Recognition of a head-tail adaptor protein by a helical minibinder

A surface that mixes hydrocarbon with charge poses a problem for any binder: covering the nonpolar groups can also strip water from the charged groups beside them. The site considered here, on a head-tail adaptor protein from an unclassified member of the Caudoviricetes, is such a surface. Its strands display tryptophan, tyrosine and methionine next to a lysine, while nearby helices carry glutamates and an arginine. All structures and binding effects described here are computed, and none is measured.

Target sequence: MIDVAEAIDEEAVQVAWRTFAADTYSHGNLVPGAATPSTLWAMIQPASGRTMSDVPEGLRVEVALVGWSRTSVAVDNEIDYGGETYRVGWVKPWPMGNYTKFAMMKKVAA

Starting minibinder, 91 residues: GREDILRLVMGHGSAEATILLLEATEALFKAKGVSELVKAKAVLEEVKDALKEMVEAGIEPEKAKSNIEYTEEVLKLAEKRIAEEAAKENQ

The two are predicted to dock like this:
Amino acid sequence: MIDVAEAIDEEAVQVAWRTFAADTYSHGNLVPGAATPSTLWAMIQPASGRTMSDVPEGLRVEVALVGWSRTSVAVDNEIDYGGETYRVGWVKPWPMGNYTKFAMMKKVAA
Amino acid sequence: GREDILRLVMGHGSAEATILLLEATEALFKAKGVSELVKAKAVLEEVKDALKEMVEAGIEPEKAKSNIEYTEEVLKLAEKRIAEEAAKENQ
């Protein structure tokens, strides 16, 4: 096991992070999952061809930022960075490196 | 090549060396068979050489030294996997 995540720690910033419970049904109506606010340490960088090489081609045009974190970030999580809110659209765990890579796009208003 | 890697590191700021290390490491994790492993190892060696030049030039030398240590650990894994895969191919 290689702890490559130590290199990530050196570049990481702390950001606001929200996770969401699963949506449920109540009397036939969809109840959106509740948000849980927290913080995340992640290295966050502008998207580029190199950093997006594993991102599916159909998603790349929407991706604004790529991140790396020891924390297991999930699709549809939200992250605030640089005064903007982003939605995580893609994740790739790298367990041999002890980190998760993720791609995020600006959250679309309403 | 190494010259292209060095140009990117010199032109893009403090996190680029870490990005290059992470991408080279991911290529190693994905590699299948001796040929791909050898190619991934070669990229990691180019990253290490570029980091050594950063140290000599005084460009973020403490970060570069740390990234050299991480790169050397990944190179040990690459050498182990190459030896293991080469042994399988010789059966």

In the starting model, binder helix 2 crosses the target's strands, reaching from target E11 and M43 to W94 and M96. Binder helix 4 lies along the target's N-terminal segment, from I2 to E11. Each variant is made from, and compared with, the parent sequence, meaning the best design so far. All mutations are in the binder.

1. Relative to the parent sequence, E26I is predicted to make a far poorer binder. Binder E26 rests against target W94 and Y99, hydrogen bonds to Y99 and forms a salt bridge with target K101, although it also lies near the like charge of target D54. Isoleucine can make neither polar bond, and the variant cannot be placed reliably on the target. These bonds probably help to hold this parent in position.

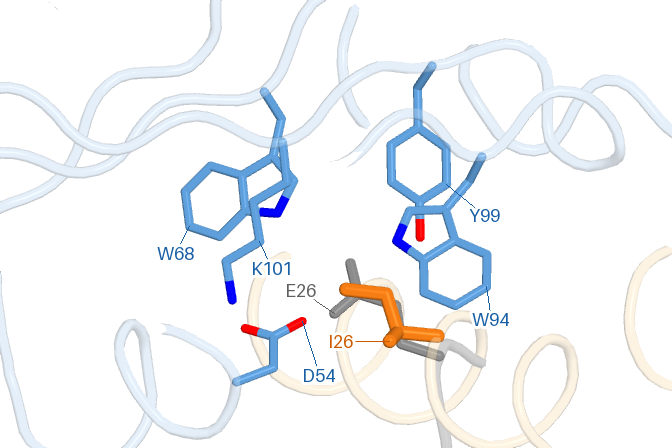
Binder mutation E26I with target D54, W68, W94, Y99 and K101; in the close-ups, the old side chain is gray, the new one orange and the target's residues blue. Throughout, dashed lines are the polar contacts of just the one model drawn; the discussion ignores those that don't recur across predictions.

2. For binding, L21K/L22Q is computed to be strongly detrimental. On helix 2, binder L21 only grazes target A7, whereas binder L22 nestles among target I8, W68 and Y99. No dependable binding geometry emerges for the variant. A polar amide in that hydrophobic cluster is a plausible cause, but its effect cannot be separated from that of the new lysine.

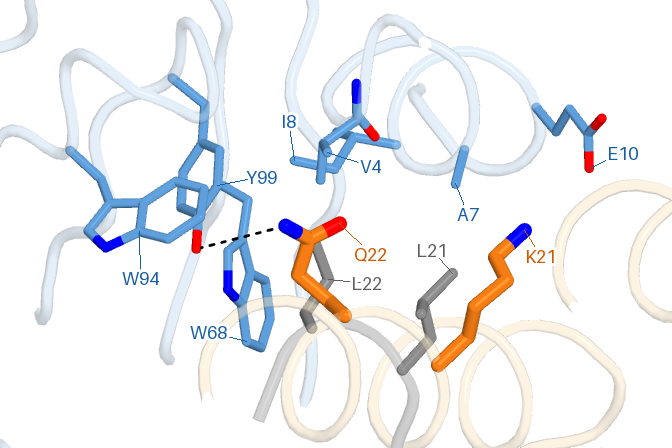
Binder mutations L21K/L22Q with target residues including A7, I8, W68 and Y99.

3. With S14Y/E23I, predicted affinity falls far below that of the parent. Binder S14, early in helix 2, has only glancing contact with target E11, while binder E23 lies against target R50 and pairs with K101. The variant's position on the target is uncertain. Removing a carboxylate from between basic residues could be responsible, as could adding a bulky ring at position 14.

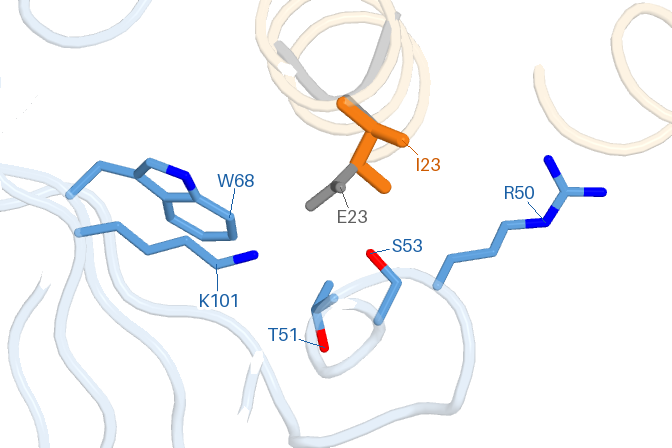
Binder mutation E23I with target R50, T51, S53, W68 and K101.

4. T18L gives a poorer binder than the parent in the model. Threonine and leucine at this helix 2 position both touch target A7, E11 and M43, but the surrounding contacts change. Binder E23 switches its salt bridge from target K101 to R50, binder Y70 loses its hydrogen bond to target E10, and binder S14 gains one to target E11. The larger side chain may be nudging the helices out of their preferred seating.

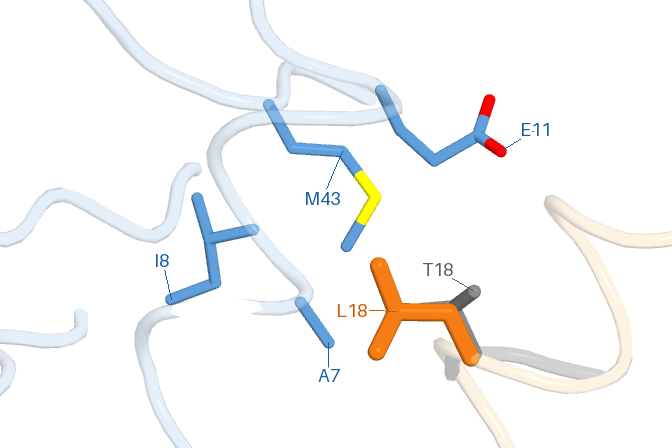
Binder mutation T18L with target A7, I8, E11 and M43.

5. The charge reversal E26K is expected to be detrimental to binding. Lysine stays against target W94 and forms a salt bridge with target D54, but gives up the glutamate's contacts with target Y99 and K101. Among other shifts, binder K30 loses its own bridge to D54. The new ion pair thus appears merely to replace an existing one, leaving the losses unpaid.

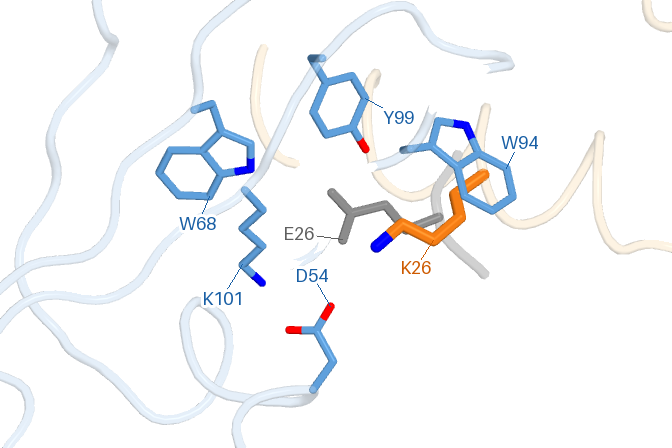
Binder mutation E26K with target D54, W68, W94, Y99 and K101.

6. In variant I19Y, computed affinity decreases relative to the parent. Binder I19, on helix 2, covers target strand residues M43 and Q45, whereas the tyrosine reaches to target R50, T51 and W68. Binder S14 gains a hydrogen bond to target E11, but binder E16 loses its salt bridge with R50. A compact branched side chain seems to fit here better than a long ring that encroaches on the arginine.

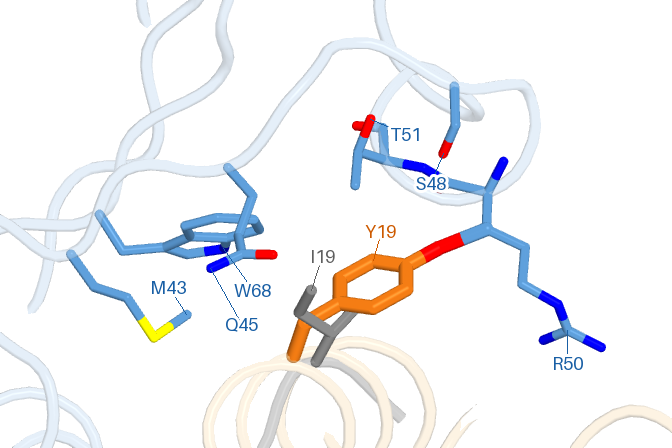
Binder mutation I19Y with target residues including M43, Q45, R50, T51 and W68.

7. Compared with the parent, L20F/V74I is modelled as a poorer binder. Binder F20 leans on target R50 much as the leucine does. On helix 4, binder V74 only brushes target I2 and V4, and isoleucine meets I2 more fully. These contacts do not explain the decline, and neither mutation is tested alone.

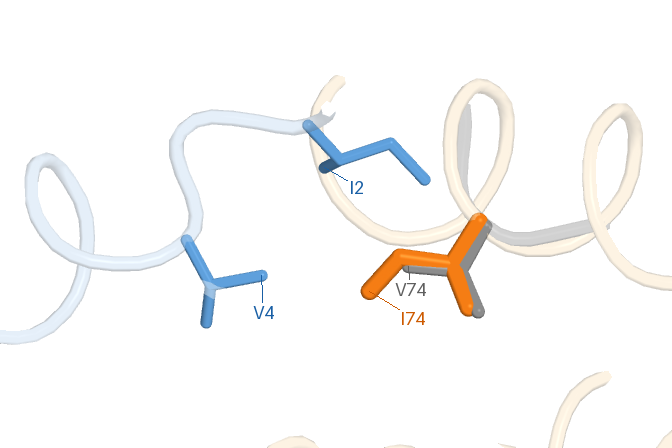
Binder mutation V74I with target I2 and V4.

8. As far as predicted binding goes, E26V is severely detrimental. Like isoleucine, valine cannot reproduce the glutamate's hydrogen bond to target Y99 or its salt bridge with target K101, and again no trustworthy complex results. This supports the inference that the starting design depends on polar contacts at position 26.

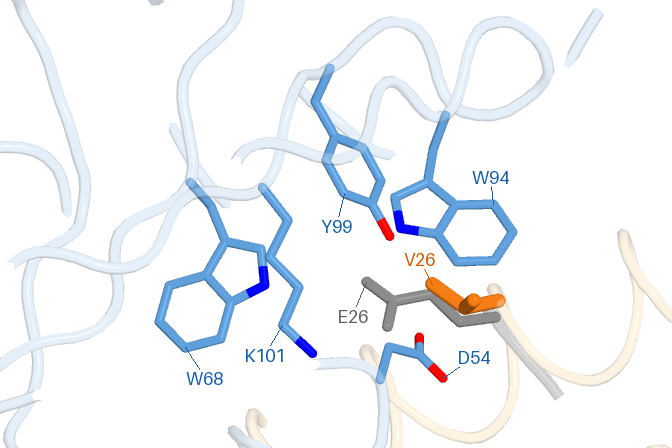
Binder mutation E26V, laid onto the parent's pose, with target D54, W68, W94, Y99 and K101.

9. With F29M, modelled affinity is lower than the parent's. Binder F29, toward the far end of helix 2, contacts target W94, M96 and G97, and methionine keeps the same partners. Elsewhere, binder I19 moves from target M43 toward T51 and W68, and binder E23 loses its salt bridge with target K101. The local contacts offer no explanation, though a small shift of the helix may contribute.

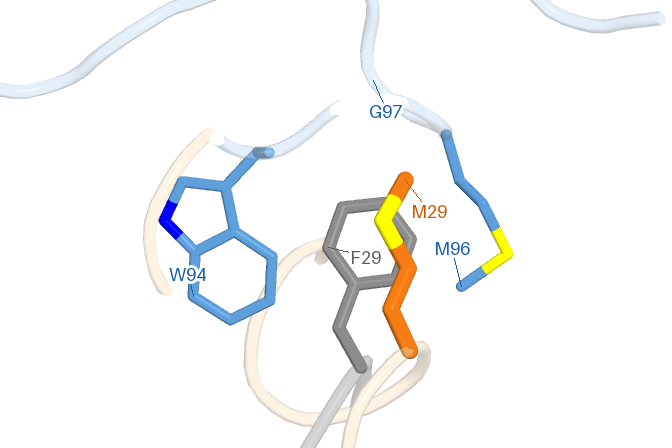
Binder mutation F29M with target W94, M96 and G97.

10. L22F/F29Y is predicted to make a much poorer binder than the parent. One mutation enlarges the side chain lodged among target I8, W68 and Y99, and the other adds a hydroxyl to the ring beside target W94, M96 and G97. The variant has no well-defined placement. Crowding at position 22 is a reasonable guess, but the tyrosine may share the blame.

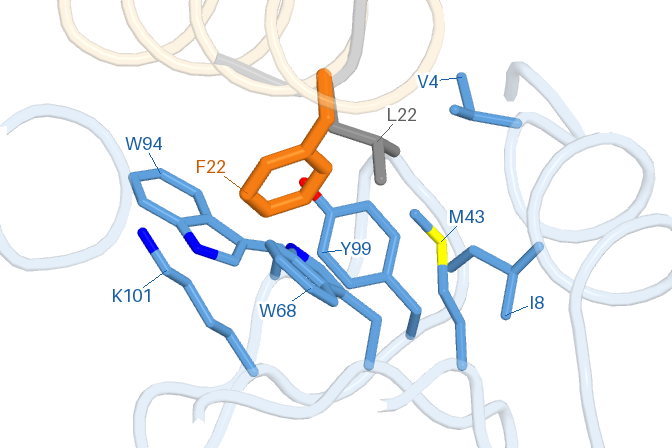
Binder mutation L22F, laid onto the parent's pose, with target residues including I8, M43, W68 and Y99.

11. The computed effect of A15L/E23L on binding is detrimental. Binder A15 scarcely reaches target E11, M43 and Q45, while leucine makes fuller contact with E11 and Q45. Binder L23 still touches target R50 but cannot pair with K101, and binder L20 loses contact with R50. Both mutations put hydrocarbon against polar groups, which may cost more in desolvation than it returns in packing.

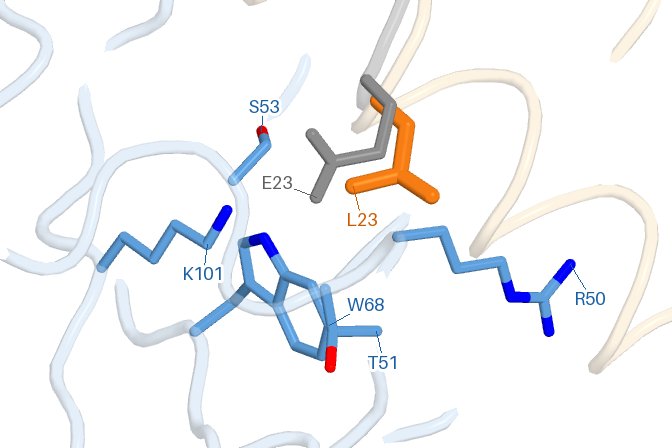
Binder mutation E23L with target R50, T51, S53, W68 and K101.

12. In variant F29E/Y70L, predicted affinity rises far above that of the parent. Binder E29 remains against target W94 and M96, leaves G97, and hydrogen bonds to the M96 backbone, which phenylalanine cannot do. On helix 4, binder L70 keeps the tyrosine's contacts with target E6 and A7 but lets go of E10. Elsewhere, binder I19 gains contact with target W68, and binder S14 bonds to target E11. Binder E23 and E26 both lose their salt bridges with target K101, and E23 pairs with target R50 instead. The backbone bond and a smaller residue at position 70 may let the helices settle better, but neither mutation can be credited alone. Both are carried forward in the new parent sequence.

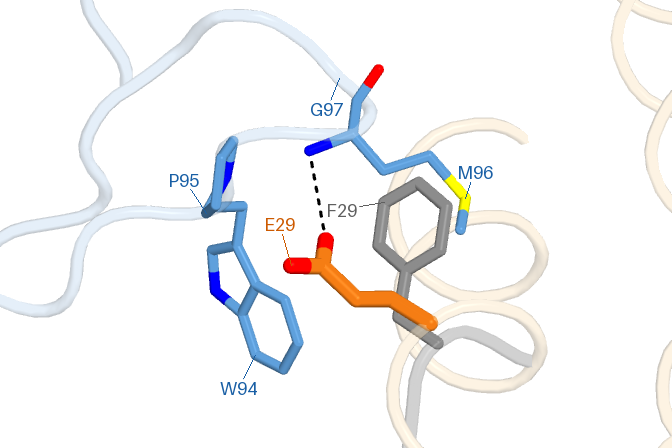
Binder mutation F29E with target W94, P95, M96 and G97.

13. Relative to this new parent, L70H is expected to make a poorer binder. Histidine touches target E6 and A7 just as leucine does, but along helix 4, binder K63 loses contact with target E10 and binder E73 with target I2. A rigid, polar ring probably sits less snugly over the target's alanine than an aliphatic side chain does.

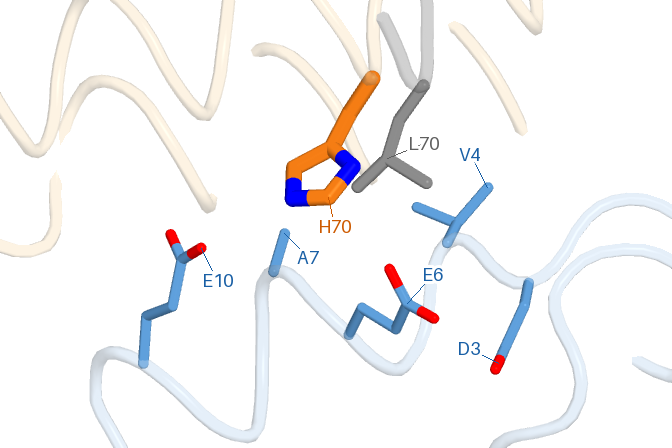
Binder mutation L70H with target D3, V4, E6, A7 and E10.

14. On the F29E/Y70L parent, T18L is strongly detrimental to computed binding. Leucine keeps the threonine's neighbours, target A7, E11 and M43, and also reaches I8. Helix 2 gains contacts with target V4 and W94, yet binder K63 parts from target E10 and binder L70 from target E6. Extra bulk at position 18 seems to prop helix 4 away from the target.

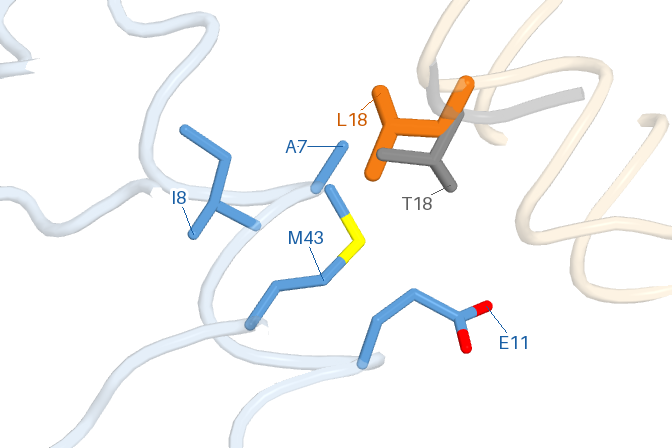
Binder mutation T18L with target A7, I8, E11 and M43.

15. With E26I on the same parent, predicted affinity increases. Isoleucine retains contact with target W94 and Y99, giving up the hydrogen bond to Y99 but removing a negative charge near target D54. Binder E23 turns from target R50 to form a salt bridge with K101 and a hydrogen bond with W68, although this brings it near D54 itself. The contrast with variant 1 probably reflects the changed background: here binder E26 has no bridge to K101 left to lose, and binder E29 may anchor this end of the helix. E26I is carried forward into the parent sequence.

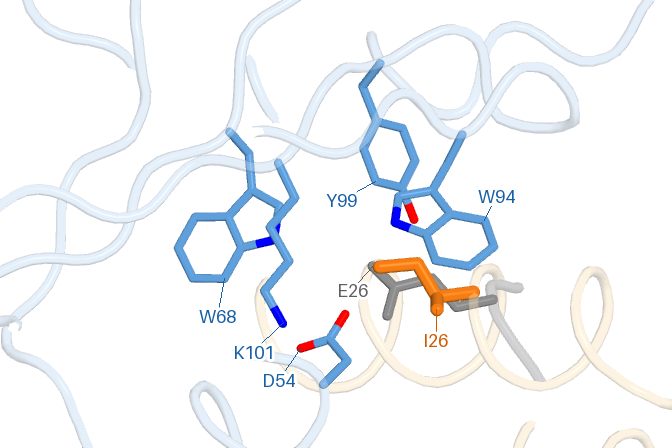
Binder mutation E26I with target D54, W68, W94, Y99 and K101.

16. Added to the E26I/F29E/Y70L parent, T18L is predicted to make a far poorer binder. Leucine again adds target I8 to the contacts with A7, E11 and M43, and again binder K63 and L70 draw back from target E10 and E6, respectively. The recurrence suggests that this spot has too little room for leucine.

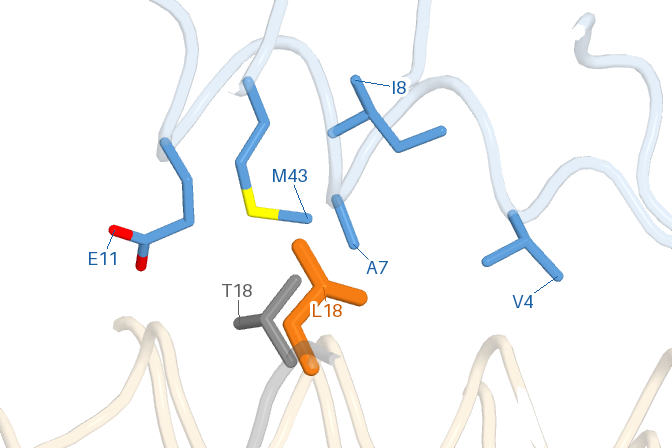
Binder mutation T18L with target V4, A7, I8, E11 and M43.

The best design overall is variant 15, which carries E26I/F29E/Y70L. Its interface is modelled with confidence, and it is predicted to bind far better than the starting design.

Final sequence: GREDILRLVMGHGSAEATILLLEATIALEKAKGVSELVKAKAVLEEVKDALKEMVEAGIEPEKAKSNIELTEEVLKLAEKRIAEEAAKENQ

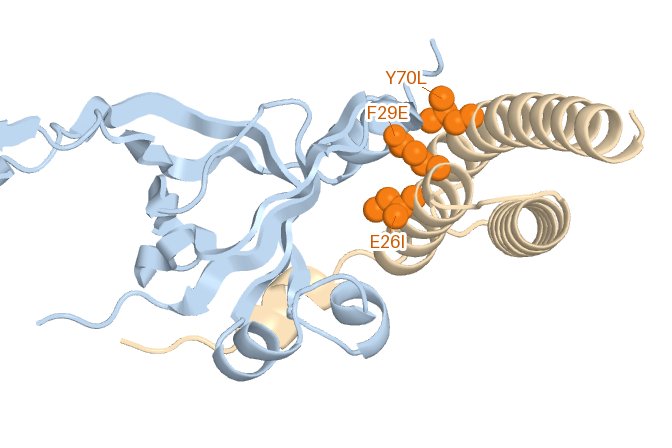
The whole final complex, with the target in pale blue, the binder in pale orange and the side chains that differ from the start as orange spheres.

The predictions favor a binder whose helix 2 presents a mostly aliphatic face of moderate bulk. Binder T18 fits against target A7, E11 and M43, binder I19 covers target M43, Q45 and W68, and binder L22 sits among target I8, W68 and Y99. Glutamates border this face, with binder E16 paired to target R50, E23 to target K101 and E29 to the backbone of target M96. On helix 4, leucine is favored at position 70, over target V4, E6 and A7, although its gain over tyrosine is seen only together with F29E. Binder K63 pairs with target E11, and binder V74 and L77 cover target I2.

The predictions disfavor leucine at binder position 18, tyrosine at 19, methionine at 29 and histidine at 70. They also argue against replacing L22 or removing the charge of E23, though that evidence comes only from paired mutations. Position 26 depends on context: glutamate is preferred to lysine, valine and isoleucine in the starting design, where it bridges to target K101, while isoleucine against target W94 and Y99 is favored once F29E/Y70L is in place.